# Changing a minibinder against an RxLR effector candidate

The target was an RxLR effector candidate protein from Peronosporaceae.

Target sequence: MNWFFSPSSSSASATVPRNVQLSASTPQGRSAPSQDDASQHKKRGNDYFKLKNYEAAIREYSFGIDEKPTATLYSNRSAAYCALGQFQSAREDADEAIKLDPEWAKTYSRKGKALYGLAMYKKAADAYARGLELCLRGALGEAQQRDKEME

Starting minibinder: MEEKLKELLELVPKFFEALDQPDEDEHKGGDSSSPHPPSPSSSTTSKYRKIAKDLLKELKEFKK

None of these binders was made or tested, and every structure and effect on binding is a computed prediction.

1. The first variant changed the binder's F to H at position 15 and L to I at position 59. F15, on the first helix, lay against target L132, while L59, on the second, covered target A125, Y128 and A129. The variant ranked worse, and the starting design remained the incumbent, the best so far. No reliable pose emerged. A more polar ring or branching next to the backbone may have disturbed the nonpolar packing.

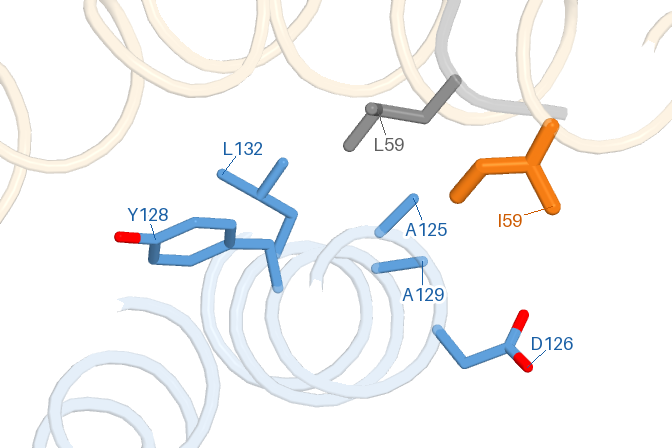
L to I at binder position 59 near target A125, Y128 and A129, with the old side chain gray, the new one orange and target residues blue. The close-ups each come from a single predicted structure, whose polar contacts are dashed; the text follows the consensus of the predictions, so the two can differ.

2. Next came V to F at position 12 and R to W at position 49. V12 touched target Y128 and L132, and R49 rested on target L136 and hydrogen-bonded to its backbone. By the model, this variant was far less likely to bind. It could not be placed with confidence, perhaps because one of the large rings did not fit.

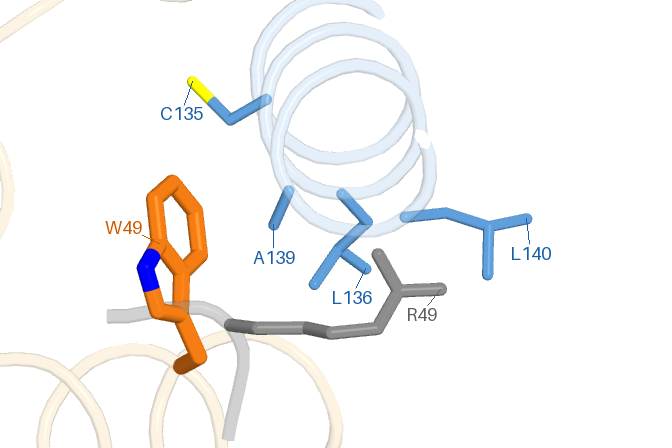
R to W at binder position 49, beside target C135, L136 and L140.

3. This variant had P to L at position 22, in the first helix, and D to P at position 25, in the loop. Neither old residue held a steady contact with the target. The modelled interface improved, and the variant became the incumbent. The new residues made no steady contact either, so contacts do not explain the gain. Moving a proline from helix to loop may have suited the binder's own fold.

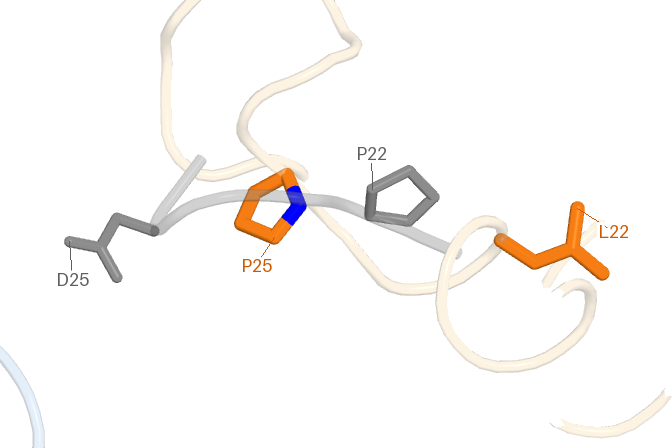
P to L at binder position 22 and D to P at 25, with the old binder laid onto the new pose and no target residue near enough to draw.

4. F to Y at position 15 was paired with A to Q at position 52. F15 had touched target L132, and A52 target L136. The pair was predicted to impair binding and was dropped. The pose moved, Y15 had no steady partner, and Q52 lay against target L132. Binder F16 gained target Y128 but lost C135. Larger, more polar side chains may have been a poor match for these leucines.

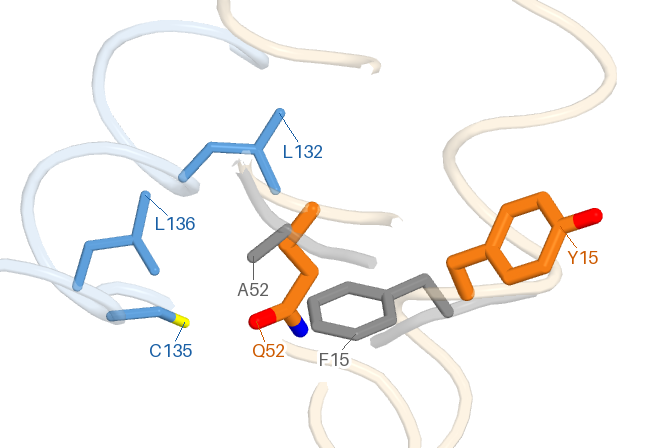
A to Q at binder position 52 and F to Y at 15, near target L132, C135 and L136.

5. Here the changes were E to R at position 2 and L to F at position 56. E2 only grazed target Y121, whereas L56 sat on target A129, L132 and E133. The ranking was essentially unchanged, and the incumbent stayed. R2 made no lasting contact, and F56 kept the leucine's partners. The ring apparently fitted, although the salt bridge from binder K60 to target E133 disappeared.

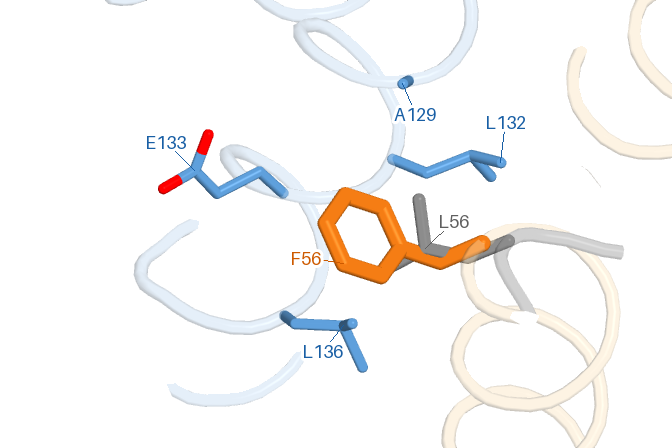
L to F at binder position 56, among target A129, L132, E133 and L136.

6. The first helix received L to I at position 9 and V to T at position 12. L9 spanned target Y116, Y121, A124, A125 and Y128, and V12 met target Y128 and L132. This variant was inferior by the score. I9 retained only target Y116 and Y128, T12 only Y128, and binder K6 came away from target Y116 and Y121. The combined thinning of this packing was a plausible cause.

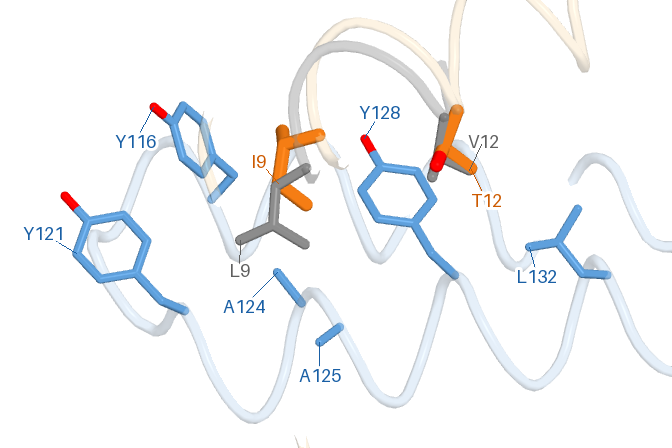
L to I at binder position 9 and V to T at 12, facing target Y116, Y121, Y128 and L132.

7. The second helix received R to F at position 49 and L to F at position 56. R49 touched target L136 and L140, with a hydrogen bond to the L136 backbone, and L56 touched target A129, L132 and E133. Predicted binding stayed about level, and neither change was kept. In a shifted pose, F49 covered target L136, L140, G141 and Q144, and F56 added L136. The extra packing may have been offset by losing the hydrogen bond and binder K60's salt bridge.

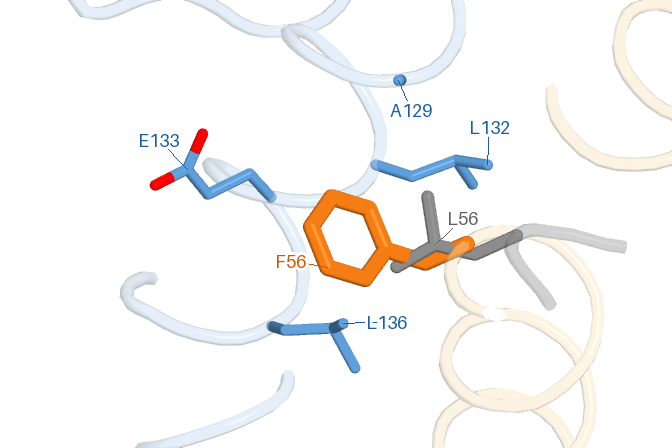
L to F at binder position 56, with target A129, L132, E133 and L136.

8. This variant combined F to L at position 15, which touched target L132, with E to Y at position 26, a loop site without a steady partner. It ranked about the same as the incumbent, which stayed. The pose altered, L15 merely brushed target L132, and Y26 found no lasting contact. A new salt bridge from binder E24 to target K106 may have compensated for the lighter packing.

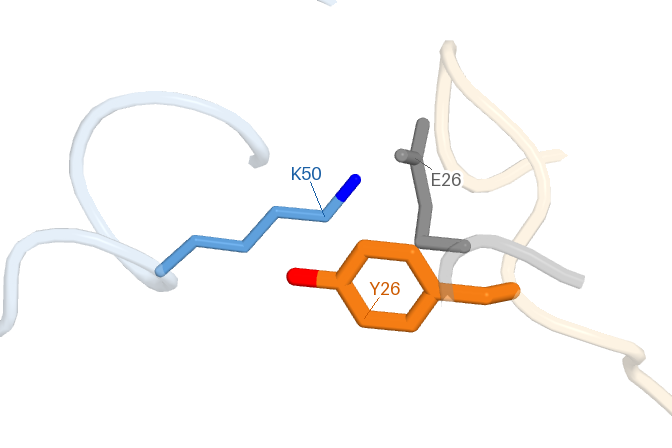
E to Y at binder position 26, near target K50.

9. Then came K to Q at position 6 and F to I at position 16. K6 lay along target Y116 and Y121, and F16 nestled among target A105, S109, G131, L132 and C135. The modelled interface deteriorated sharply, leaving no dependable pose. Isoleucine, branched next to the backbone, may have fitted poorly where a ring had lain on small residues, but the glutamine could also have contributed.

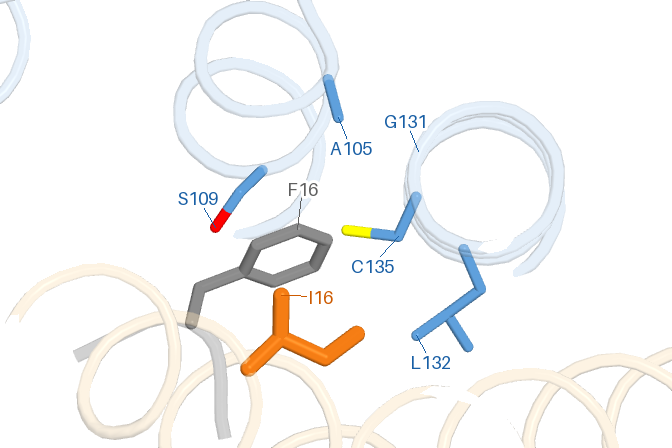
F to I at binder position 16 near target S109, G131, L132 and C135, with the variant laid onto the earlier design's pose.

10. K to L at position 6 came with F to A at position 15. K6 had packed against target Y116 and Y121, and F15 against target L132. The variant ranked far worse. The binder shifted, and L6 still met both tyrosines, while A15 had no steady contact. Removing nearly the whole side chain at position 15 was a likely contributor, though it was not tried alone.

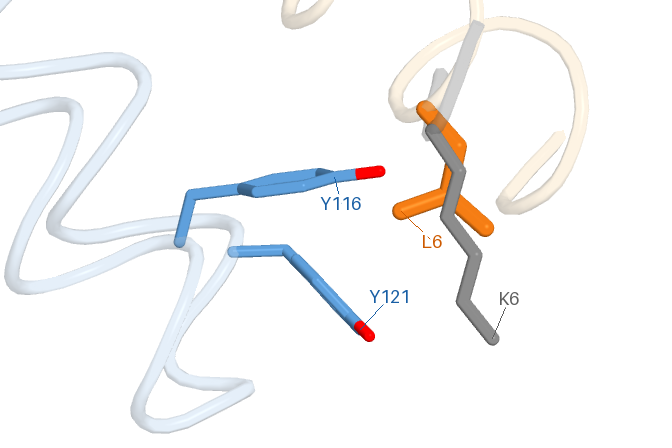
K to L at binder position 6, against target Y116 and Y121.

11. The next changes were A to Y at position 52 and K to R at position 63. A52 touched target L136, and K63 formed a salt bridge with target D126. The model judged this variant less likely to bind. R63 kept the bridge and added target A129. Y52 spread over target L132, C135 and L136, while binder V12 and F15 both lost L132. As with glutamine, a larger residue at 52 seemed to compete with the first helix for that leucine.

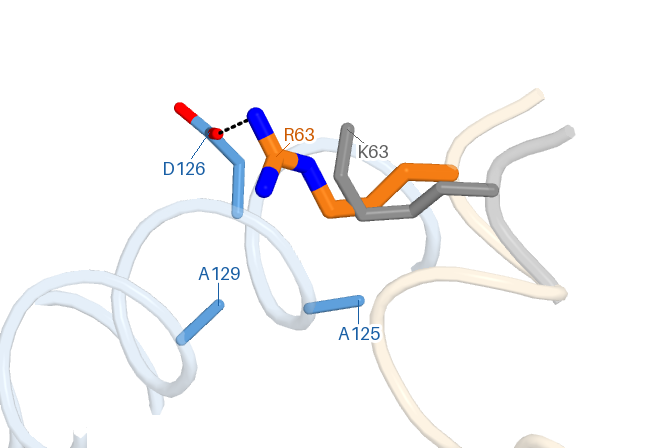
K to R at binder position 63, beside target A125, D126 and A129.

12. This variant carried P to I at position 13, which touched target Y128, and S to A at position 34, a loop site with no steady contact. It was superior by the score and became the incumbent. I13 reached both target Y116 and Y128, while A34 remained unengaged. Binder L5, F16 and Y48 gained target K122, Y128 and L140 respectively, although V12 lost L132. Isoleucine probably helped by adding nonpolar surface and restoring a backbone hydrogen bond within the helix, but it was not tried separately.

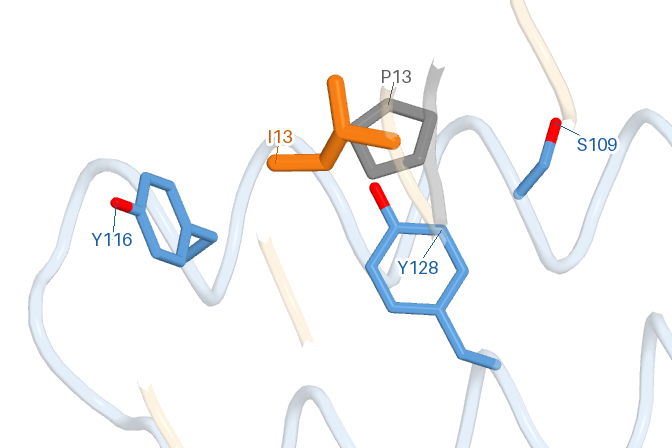
P to I at binder position 13, near target S109, Y116 and Y128.

13. K to R at position 6 was joined by K to L at position 63. K6 lay on target Y116 and Y121, and K63 by now only skimmed target D126. The changes were predicted to improve binding, and both passed into the new incumbent. R6 kept the two tyrosines, and L63 settled against target K122, A125 and D126. Leucine may have extended the nonpolar packing to the helix end, though arginine's flat charged group also suits aromatic rings.

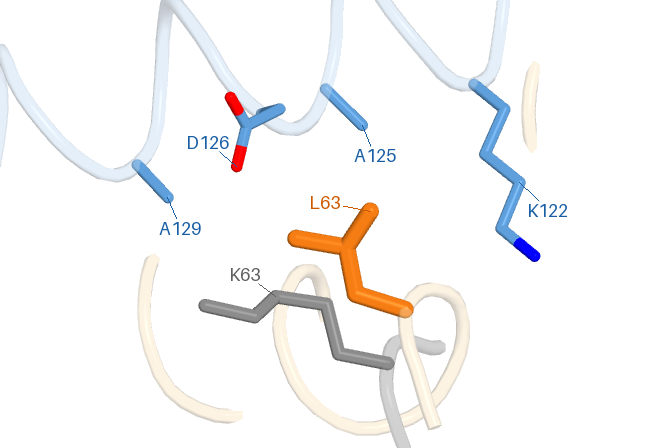
K to L at binder position 63, among target K122, A125, D126 and A129.

14. Here the changes were F to M at position 15, which touched target L132, and L to W at position 59, which covered target A125, Y128 and A129. The variant was far inferior by the score and yielded no trustworthy pose. Tryptophan may have been too large to lie so close to the target helix. However, both variants at position 59 also changed position 15, so the cause stayed uncertain.

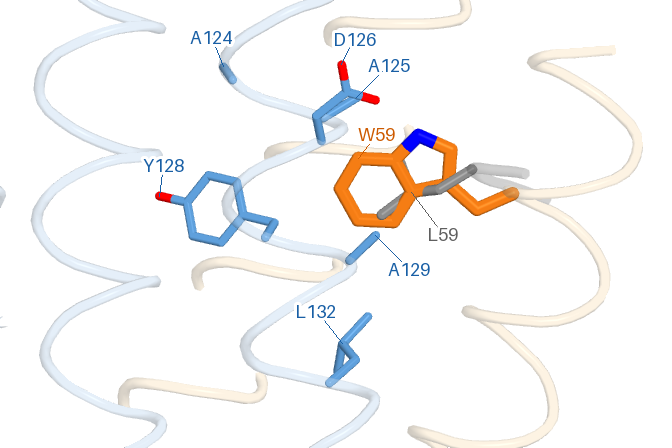
L to W at binder position 59, near target A125, Y128 and A129.

15. L to I at position 9 returned, with G to I at position 30. L9 touched target Y116, Y121, A124, A125 and Y128, and G30, in the loop, had no steady partner. The ranking hardly moved, so the incumbent stayed. I9 kept the tyrosines but not the alanines, and I30 reached target N46, F49 and N76. Binder V12 regained target L132, while binder D20 lost a salt bridge to target R110. Gains and losses apparently balanced.

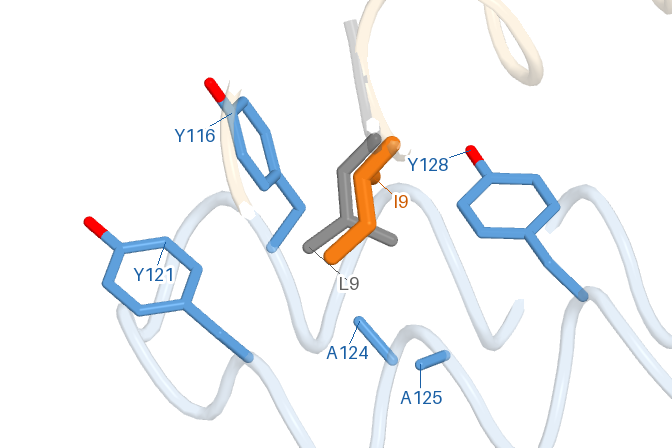
L to I at binder position 9, facing target Y116, Y121, A124, A125 and Y128.

16. This variant had R to I at position 6 and V to S at position 12. R6 touched target Y116 and Y121, and V12 target Y128. By the model, it was about as likely to bind as the incumbent, which was retained. I6 held only target Y121, and S12 still met Y128. In the shifted pose, binder I13 and F15 gained target K113 and L140 respectively, while binder L59 lost target A129. Position 12 seemed able to accept a small polar residue.

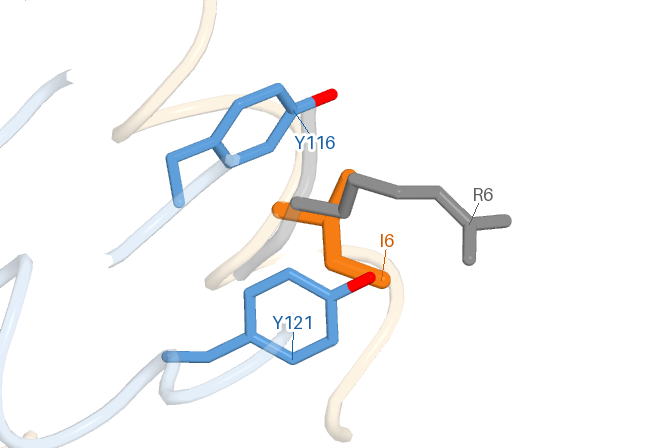
R to I at binder position 6, beside target Y116 and Y121.

17. Next were L to Q at position 5, which touched target Y121, and F to L at position 16, which touched target S109, Y128, G131, L132 and C135. The modelled interface was neither clearly better nor worse, and the changes were set aside. Q5 had no steady contact, and L16 gave up target G131 and C135. Other contacts rearranged, with binder L19 picking up target C135 and binder I13 trading target Y116 for S109. Neighbors may thus have filled in for the missing ring.

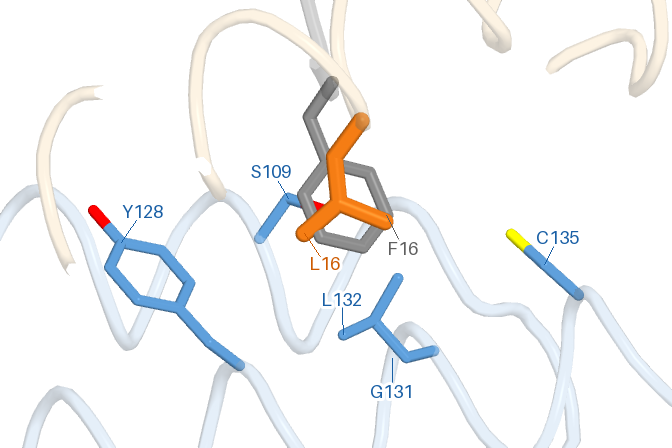
F to L at binder position 16, among target S109, Y128, G131, L132 and C135.

18. L to I at position 9 now accompanied R to I at position 49. L9 covered its target tyrosines and alanines, while R49 lay on target L136 and L140 and hydrogen-bonded to Q144. The score was about even, leaving the incumbent in place. I9 again kept only the tyrosines, and I49 scarcely reached target L136. Binder V12 regained target L132, and binder D20 lost its bridge to target R110. The arginine's contacts appeared dispensable here.

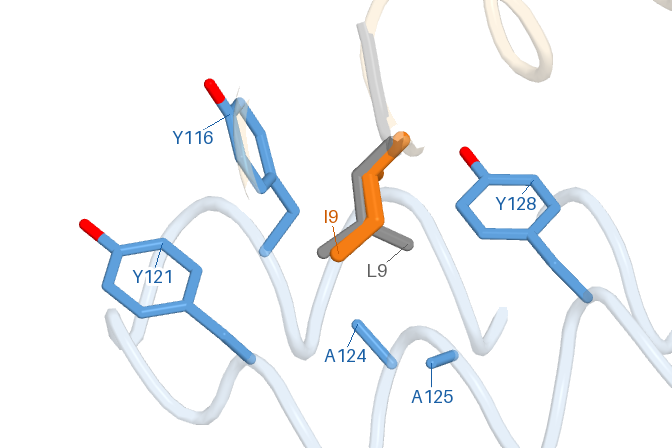
L to I at binder position 9, with target Y116, Y121, A124, A125 and Y128.

19. This variant changed L to F at position 19 and E to R at position 26. L19 made only glancing contact with target C135, as did E26 with target K50. Predicted binding was little changed, and the incumbent stayed. F19 packed against target C135, A139 and L140, and R26 had no steady partner. Binder D20 again lost its bridge to target R110, possibly cancelling the added packing.

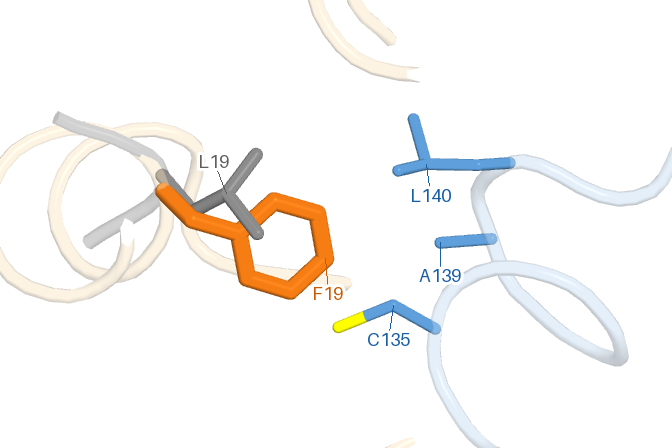
L to F at binder position 19, near target C135, A139 and L140.

The best design was variant 13, which ranked far better than the start and had a confidently predicted interface. It carried K to R at position 6, P to I at 13, P to L at 22, D to P at 25, S to A at 34 and K to L at 63.

Final sequence: MEEKLRELLELVIKFFEALDQLDEPEHKGGDSSAPHPPSPSSSTTSKYRKIAKDLLKELKEFLK

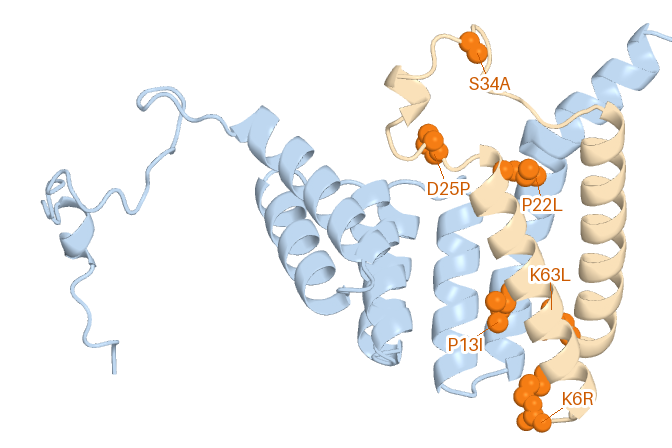
The final complex, with the target pale blue, the binder pale orange and side chains that differ from the start as orange spheres.

The predictions favored two helices covering a largely nonpolar target surface, running from Y116 and Y121 through Y128 and L132 to L136 and L140. On the binder's first helix, that meant leucine or isoleucine at 9 and isoleucine at 13 against the tyrosines, and phenylalanine at 15 and 16 against target L132, with leucine tolerated at either. On the second, it meant alanine at 52, leucine or phenylalanine at 56, and leucine at 59 and 63.

Around this core, the best model placed binder R6 and E10 against target Y116. It paired binder E17 with target K113, binder D20 with target K106 and R110, and binder K60 with target E133, although variants lacking the R110 or E133 bridge ranked about the same.

The predictions went against enlarging binder position 52, replacing L59, placing a large ring at 12, isoleucine at 16, and alanine or a polar ring at 15. They also preferred designs with the prolines at 13 and 22 replaced. Every change came paired with another, so these preferences remained inferences, and added contacts alone were no guarantee of a better predicted binder.